# Nanobody replacements against a Sel1 repeat from Budvicia aquatica

The binder covers a largely helical surface of a Sel1 repeat from Budvicia aquatica, where hydrophobic side chains lie among histidines, lysines and acidic residues.

Target sequence: MNNPDINLSTILSDVFKKTSKKAEQGNADEQFHLGIMYVMGHGTDRDFTKARLWFEKAANQDNSLAKTAVAYLDKINPVA

Starting nanobody: EVQLVESGGGLVQPGGSLRLSCAASGRPDYILPAGWYRQAPGKGRELVAGIEYQEGDTGYADSVKGRFTISRDNAKNTLYLQMNSLRPEDTAVYYCAFEVLHITPDGITATDYWGQGTLVTVSS

The predicted pose of the binder on its target:
Amino acid sequence: MNNPDINLSTILSDVFKKTSKKAEQGNADEQFHLGIMYVMGHGTDRDFTKARLWFEKAANQDNSLAKTAVAYLDKINPVA
Amino acid sequence: EVQLVESGGGLVQPGGSLRLSCAASGRPDYILPAGWYRQAPGKGRELVAGIEYQEGDTGYADSVKGRFTISRDNAKNTLYLQMNSLRPEDTAVYYCAFEVLHITPDGITATDYWGQGTLVTVSS
Repeated sequence: MNNPDINLSTILSDVFKKTSKKAEQGNADEQFHLGIMYVMGHGTDRDFTKARLWFEKAANQDNSLAKTAVAYLDKINPVA
Repeated sequence: EVQLVESGGGLVQPGGSLRLSCAASGRPDYILPAGWYRQAPGKGRELVAGIEYQEGDTGYADSVKGRFTISRDNAKNTLYLQMNSLRPEDTAVYYCAFEVLHITPDGITATDYWGQGTLVTVSS
């Protein structure tokens, strides 16, 4: 969904930077959000390996959506 | 199923204000970017304000910058558009849209959900 008057790529790039900092500080919800950003390519190139690593960190802190995401990614990428 | 319920449209004089609301039901798993779109008669639908729902970062079409403000209430899964200094050219049907991520062991997929639209008429 593109609108030439709104630059969504700039918004998502700034969000990626903010989310990355908070995820590195240990916030489980931000770790999950960062994993999603890697799956979707929001503010960064799509990278399922990095997504899985961040989902695992969030899952280890009992984020239930992250646990489900890890299960899916393990199913489609069984090699660690 | 996620459903979006819009409210707040109506008839207003130039220079007036309106506040649109869009409530999402059905407990969306995770909300990605969301926004307000509008469609004037005989024109295509255009995005006027967008928000990255989790962090709250926003963007606006040039035609509405400084007059419109998008916001959200995470606890209520509700998106707002405060419209100030309204002009006749703002007359349109306004639609909210949420991109919702669905996460299951069988897939991670994103789906766009749209409201039915609310008419805003700005006329003397």

Numbering is sequential along each chain, not by an antibody scheme. All structures and binding effects here, however plausible, are computed rather than measured. Each variant modifies the best design so far, and its replacements carry forward only if it improves on that design.

## p.Ile103Trp and p.Asp112Ser

In CDR3, Ile103 rests against target Phe32, Leu65, Thr68 and Ala69, while Asp112 grazes target Met1. This variant's predicted affinity probably sinks below that of the starting design.

Trp103 misses target Leu65, Ser112 has no lasting contact, and the binder shifts, breaking its Asp106 salt bridge to target Lys75. The indole may be too bulky here.

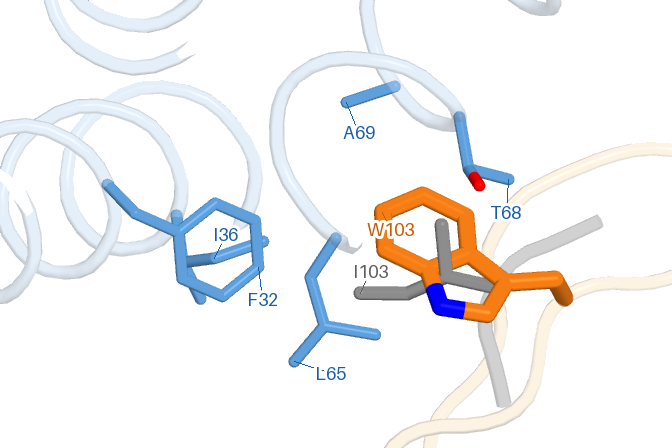
p.Ile103Trp beside target Phe32, Leu65, Thr68 and Ala69, with the old side chain gray, the new one orange and target residues blue. Here and below, any dashes link polar atoms that lie close in one sampled model; the description keeps to bonds found in a majority of the models.

## p.Gln54Phe, p.Glu55Tyr and p.Ala110Ser

In CDR2, Gln54 touches target His33. Glu55 contacts target Val15, Thr19 and Lys22 but lies near the like-charged Glu30. CDR3's Ala110 brushes target Met40. My read of the prediction: probably a gain in affinity, so all three carry forward.

Phe54 adds target Glu30, and Tyr55 trades the target Lys22 salt bridge for packing against Lys18 and a hydrogen bond to Glu30. Ser110 stays peripheral. Broader packing and reduced repulsion may contribute.

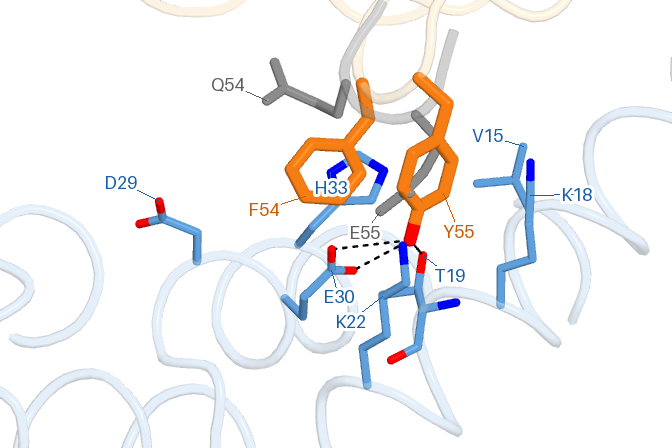
p.Glu55Tyr and p.Gln54Phe with target Lys18, Thr19, Glu30 and His33.

## p.Leu32Met and p.Pro105Gly

CDR1's Leu32 lies against target Met40 and His42, and CDR3's Pro105 against target Thr68. Due to these replacements, the modelled interaction is undermined.

Met32 exchanges target Met40 for Ile36. Gly105 keeps a backbone hydrogen bond to target Lys75 but leaves Thr68. Lost packing or a looser loop could be responsible.

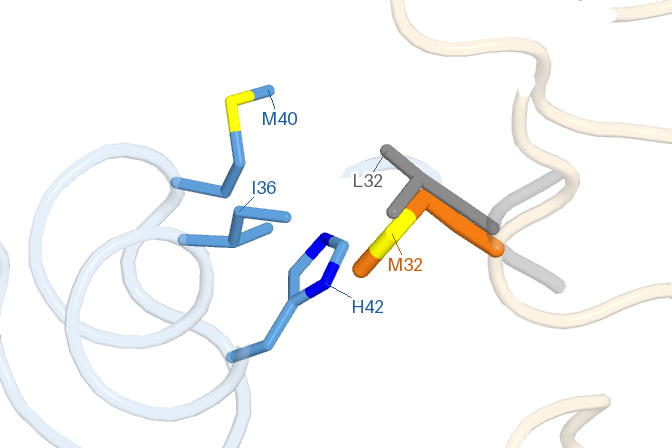
p.Leu32Met with target Ile36, Met40 and His42.

## p.Tyr30Asn and p.Ile108Tyr

CDR1's Tyr30 covers target Phe32, His33 and Ile36, hydrogen bonding to the histidine. CDR3's Ile108 meets target Val39, Ala69, Tyr72 and Leu73. This variant's predicted affinity sinks far below that of the best design so far.

Asn30 has no stable contact, Tyr108 loses target Leu73, and the binder moves. A small polar residue probably cannot replace the ring at binder position 30, though Tyr108 may share the cost.

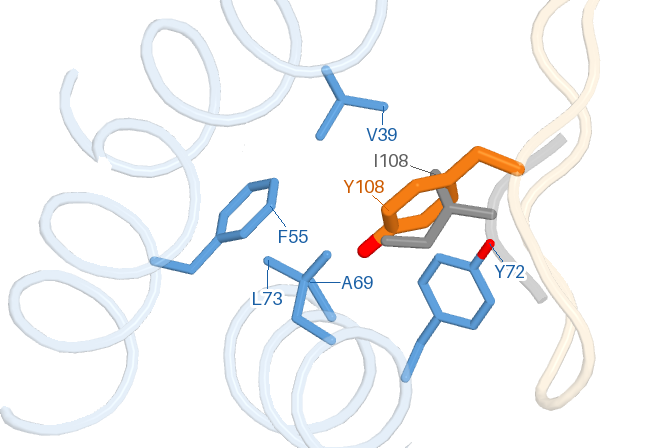
p.Ile108Tyr with target Val39, Ala69, Tyr72 and Leu73.

## p.Tyr30Pro, p.Leu32Arg, p.Glu52Asp and p.Phe54Met

Binder Tyr30 and Phe54 share target His33, Leu32 touches target Met40 and His42, and CDR2's Glu52 meets target Val15. My read of the prediction: probably a large loss in affinity.

Pro30 disengages and the binder shifts. Arg32 and Met54 lie against target His33, while Asp52 keeps target Val15. Removing binder Tyr30 is again a plausible cause, but is not isolated.

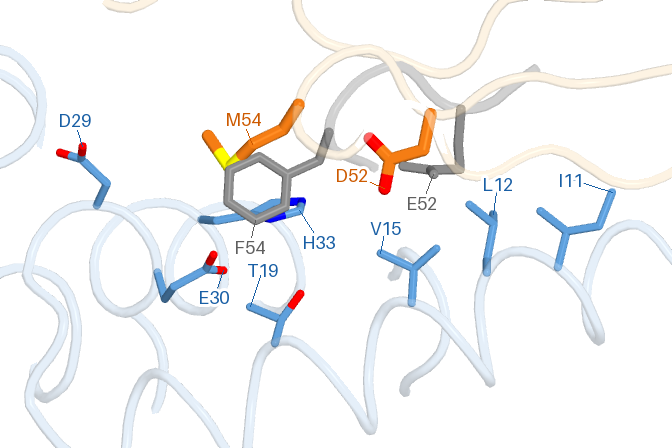
p.Phe54Met and p.Glu52Asp with target Val15, Glu30 and His33.

## p.Pro33Leu and p.Gly107Ala

CDR1's Pro33 sits against target His42, and CDR3's Gly107 skims target Tyr72. Due to this pair, the modelled interaction is reinforced, and both are kept.

Leu33 and Ala107 have the same partners as before, so the contacts do not explain the gain.

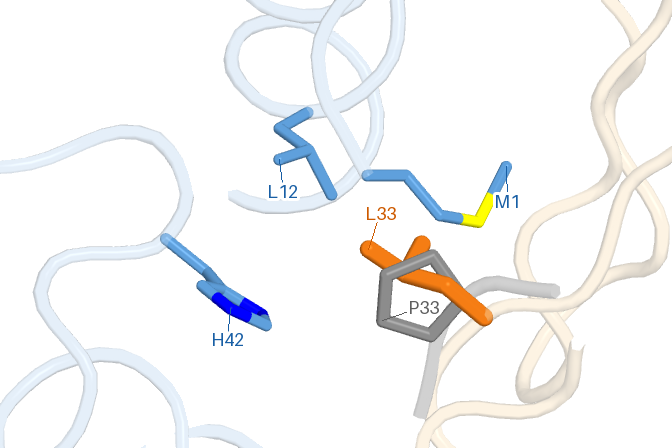
p.Pro33Leu with target Met1, Leu12 and His42.

## p.Ala34Thr, p.Phe54Gln and p.Ile108Val

CDR1's Ala34 has no regular partner, Phe54 touches target Glu30 and His33, and Ile108 meets target Ala69 and Tyr72. This variant's predicted affinity probably falls below that of the best design so far.

Thr34 grazes target Met1, Gln54 loses target Glu30, and Val108 loses target Ala69. Valine may be too short to fill its site.

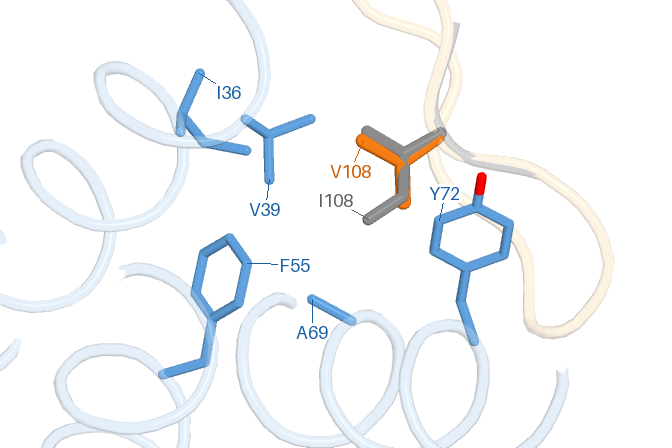
p.Ile108Val with target Val39, Ala69 and Tyr72.

## p.Tyr30Phe, p.Leu32Val and p.Ile103Leu

Tyr30 contacts target Phe32 and His33, Leu32 target Met40 and His42, and Ile103 target Phe32, Thr68 and Ala69. My read of the prediction: probably a loss in affinity.

Phe30 loses the hydrogen bond to target His33 and moves onto Leu65. Val32 and Leu103 retain their partners, the latter adding target Leu65. Altered shape may matter, but the cause is unresolved.

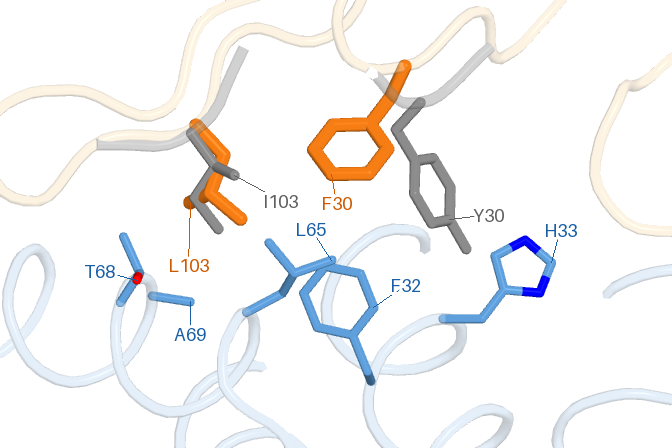
p.Ile103Leu and p.Tyr30Phe with target Phe32, His33 and Leu65.

## p.Pro28Ile, p.Asp57Thr, p.Thr58Ala and p.Asp112Tyr

In CDR2, Asp57 forms a salt bridge with target Lys18, and Thr58 brushes target Ile11. Binder Pro28 and Asp112 lack lasting contacts. Due to these replacements, the modelled interaction is reinforced, and all four carry forward.

Thr57 gives up the salt bridge to rest on target Ile11, and framework Asp62 gains a backbone hydrogen bond with target Asp5. The other new residues touch little or nothing. Threonine's methyl group may suit the hydrophobic surface.

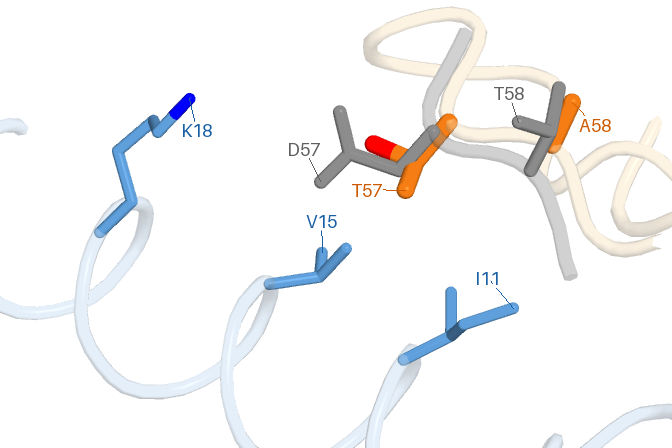
p.Asp57Thr and p.Thr58Ala with target Ile11, Val15 and Lys18.

## p.Phe54Gln, p.Tyr55Glu and p.Ala107Gly

Phe54 spans target Asp29, Glu30 and His33, Tyr55 hydrogen bonds to target Thr19 and Glu30, and Ala107 skims target Tyr72. This variant's predicted affinity probably stays level with the best design so far, which is retained.

Gln54 keeps only target His33 and Gly107 remains marginal, but Glu55 forms a salt bridge with target Lys18. That pairing, plus a hydrogen bond from binder Glu52 to target His33, may offset the lost aromatic contacts.

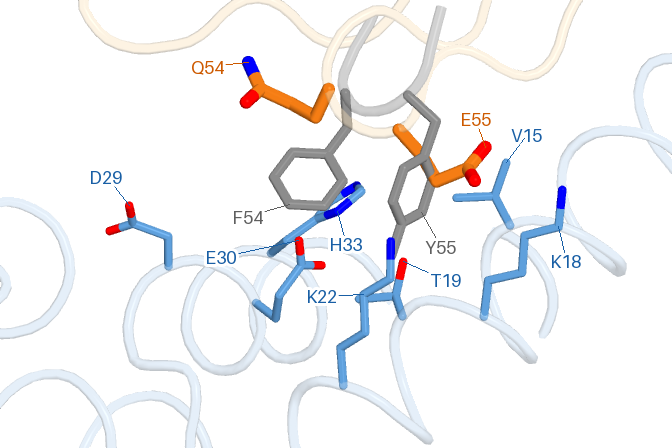
p.Tyr55Glu and p.Phe54Gln with target Lys18, Glu30 and His33.

## p.Leu33His, p.Glu52Leu, p.Phe54Tyr and p.Thr104Leu

Leu33 now meets target Leu8, Glu52 target Ile11 and Val15, and Phe54 target Asp29, Glu30 and His33. CDR3's Thr104 grazes target Thr68 and Tyr72. My read of the prediction: probably a large loss in affinity.

His33 of the binder leaves target Leu8, Leu52 swaps target Val15 for Leu12, and framework Leu47 releases target Asn3. Leu104 stays marginal. Disruption near the target's N-terminus may outweigh Tyr54's new hydrogen bond to target Glu30.

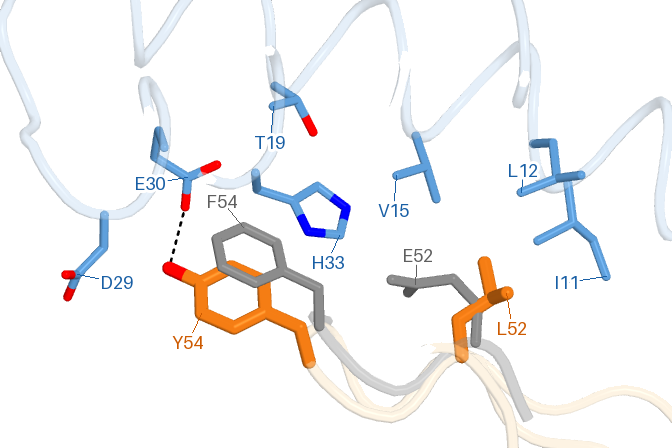
p.Phe54Tyr and p.Glu52Leu with target Ile11, Leu12, Val15 and Glu30.

## p.Phe54Arg, p.Tyr55Gly and p.Asp106Asn

Binder Phe54 and Tyr55 cover the target from Val15 across to His33, while Asp106 pairs with target Lys75. Due to these replacements, the modelled interaction is severely undermined.

Arg54 makes only glancing contact, Gly55 disengages, and Asn106 reduces the salt bridge to a hydrogen bond. Uncompensated loss of CDR2 packing probably contributes.

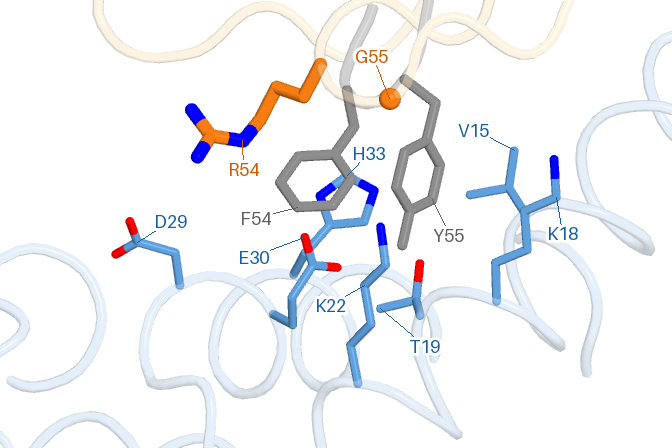
p.Phe54Arg and p.Tyr55Gly with target Val15, Asp29, Glu30 and His33.

## p.Tyr30Phe, p.Tyr53Trp and p.Phe54Gln

Tyr30 covers target Phe32, His33 and Ile36, CDR2's Tyr53 has no stable partner, and Phe54 spans target Asp29, Glu30 and His33. This variant's predicted affinity probably stays level with the best design so far, so it is not adopted.

Phe30 holds target Phe32 and His33, Trp53 remains unengaged, and Gln54 keeps target His33. In this combination, the binder's Tyr30 hydroxyl and Phe54 ring seem dispensable.

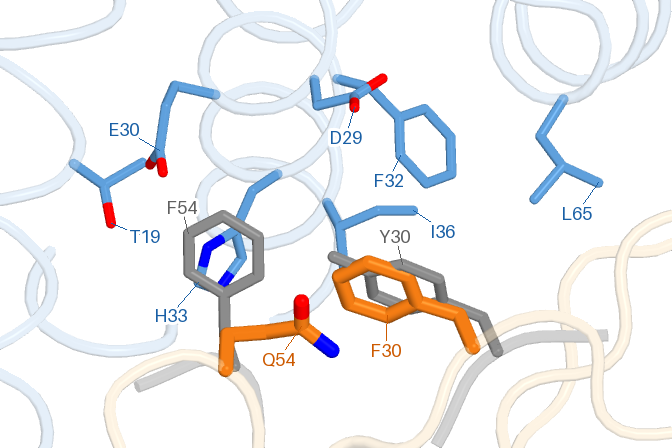
p.Tyr30Phe and p.Phe54Gln with target Glu30, Phe32, His33 and Ile36.

## p.Leu33Val, p.Tyr55Trp, p.Thr57Arg and p.Pro105Leu

Leu33, Thr57 and Pro105 touch target Leu8, Ile11 and Thr68, respectively, and Tyr55 hydrogen bonds to target Thr19 and Glu30. My read of the prediction: probably a loss in affinity.

Val33 moves to target Met1, Trp55 loses target Glu30, and Leu105 keeps target Thr68. Arg57 forms a salt bridge with target Asp14 but approaches Lys18, where repulsion may cancel the benefit.

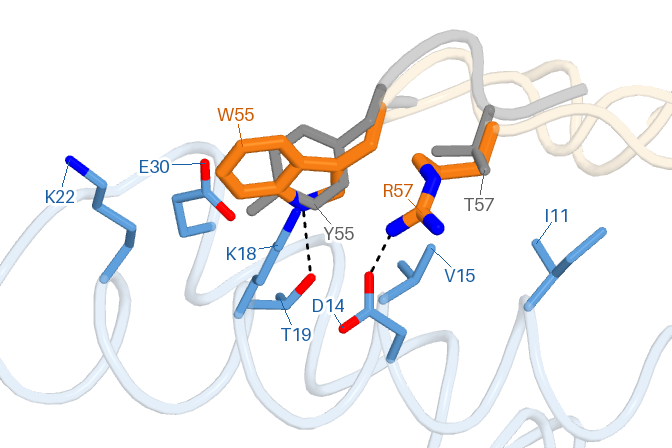
p.Tyr55Trp and p.Thr57Arg with target Asp14, Lys18, Thr19 and Glu30.

## p.Phe54Lys and p.Tyr55Phe

Both original rings touch target Glu30, and Tyr55 hydrogen bonds to it and to target Thr19. Due to this pair, the modelled interaction is undermined.

Lys54 gains a salt bridge with target Glu30. Binder Phe55 still lies against target Val15 and Lys18 but lacks the hydrogen bonds, suggesting that this position benefits from a polar tip.

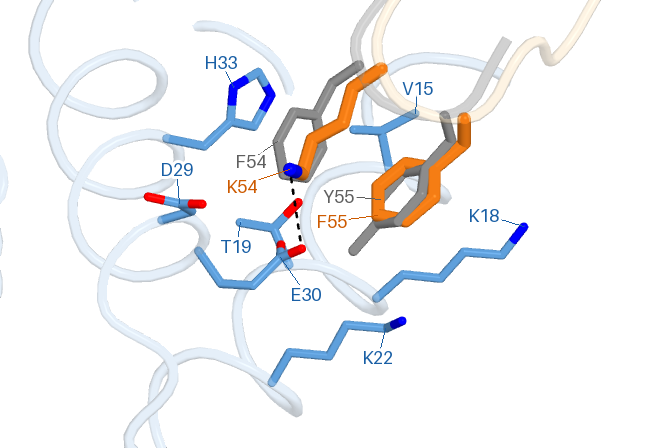
p.Tyr55Phe and p.Phe54Lys with target Val15, Lys18, Thr19 and Glu30.

## p.Tyr30Leu, p.Leu32Ala and p.Thr104Ser

Tyr30 covers target Phe32, His33 and Ile36, Leu32 meets target Met40, and Thr104 skims target Thr68 and Tyr72. This variant's predicted affinity probably sinks below that of the best design so far.

Leu30 loses target His33, Ala32 loses target Met40, and Ser104 stays peripheral. The smaller CDR1 side chains likely leave this surface underfilled.

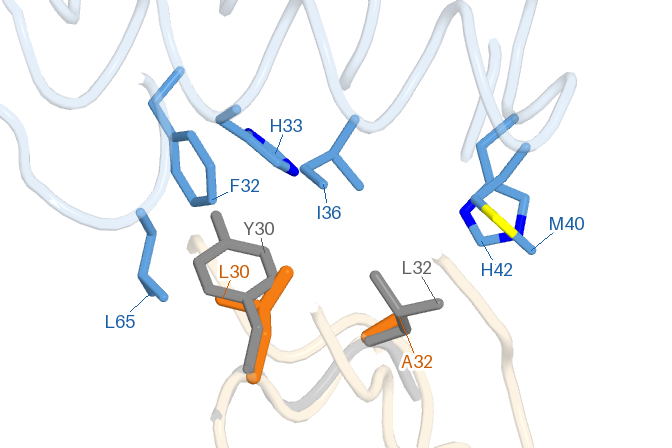
p.Tyr30Leu and p.Leu32Ala with target Phe32, His33, Ile36 and Met40.

## p.Thr109Ile and p.Thr111Tyr

Neither CDR3 threonine consistently touches the target. My read of the prediction: probably no real difference in affinity, and neither replacement is kept.

Ile109 and Tyr111 are equally unengaged, so their extra bulk presumably falls outside the interface.

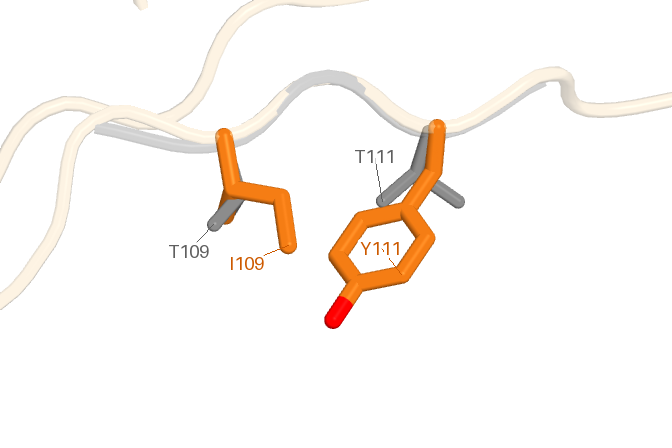
p.Thr109Ile and p.Thr111Tyr, with no target residue near enough to draw.

## p.Tyr30Met, p.Thr57Leu and p.Thr104Phe

Tyr30 covers target Phe32, His33 and Ile36, Thr57 meets target Ile11, and Thr104 grazes target Thr68 and Tyr72. Due to these replacements, the modelled interaction is undermined.

Met30 loses target Ile36 and the His33 hydrogen bond, while Leu57 and Phe104 make only faint contact. Binder Asp106 also loses its salt bridge. These losses may add up.

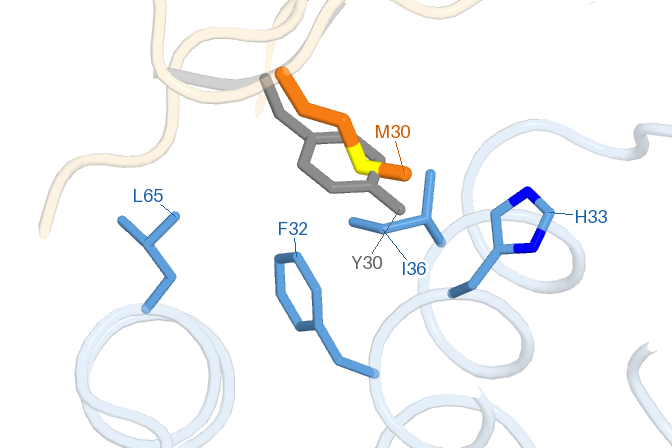
p.Tyr30Met with target Phe32, His33, Ile36 and Leu65.

## The resulting design

The overall best combines p.Pro28Ile, p.Pro33Leu, p.Gln54Phe, p.Glu55Tyr, p.Asp57Thr, p.Thr58Ala, p.Gly107Ala, p.Ala110Ser and p.Asp112Tyr. It is predicted to bind far better than the starting design, with a confidently modelled interface.

Final sequence: EVQLVESGGGLVQPGGSLRLSCAASGRIDYILLAGWYRQAPGKGRELVAGIEYFYGTAGYADSVKGRFTISRDNAKNTLYLQMNSLRPEDTAVYYCAFEVLHITPDAITSTYYWGQGTLVTVSS

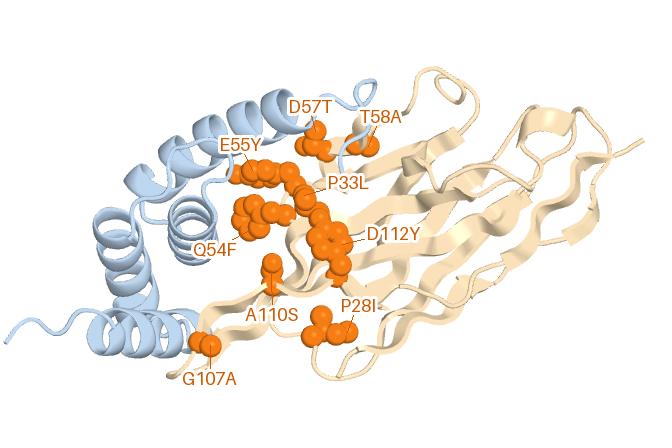
The final complex, with the target pale blue, the binder pale orange and side chains that differ from the start as orange spheres.

## What this target wants from a binder

Because replacements come in groups, these preferences are inferences. In CDR1, the predictions favor an aromatic ring at position 30 against target Phe32 and His33: tyrosine, or in some settings phenylalanine. Leucines at binder positions 32 and 33 suit the hydrophobic target Met40 and Leu8.

In CDR2, they favor a residue at 55 that combines packing with a polar bond, either tyrosine reaching target Thr19 and Glu30 or glutamate pairing with target Lys18. Position 54 accepts phenylalanine or glutamine against target His33, while Glu52 and Thr57 cover target Ile11.

In CDR3, they favor isoleucines at 103 and 108 around target Ala69, Pro105 against target Thr68, and a negative charge at 106 facing target Lys75.

The predictions argue against removing the ring at binder position 30, shrinking 32, resizing 103 or 108, or stripping 55 of its polar group. Variants that add positive charge at 32, 54 or 57 all fare worse, even when a new salt bridge forms.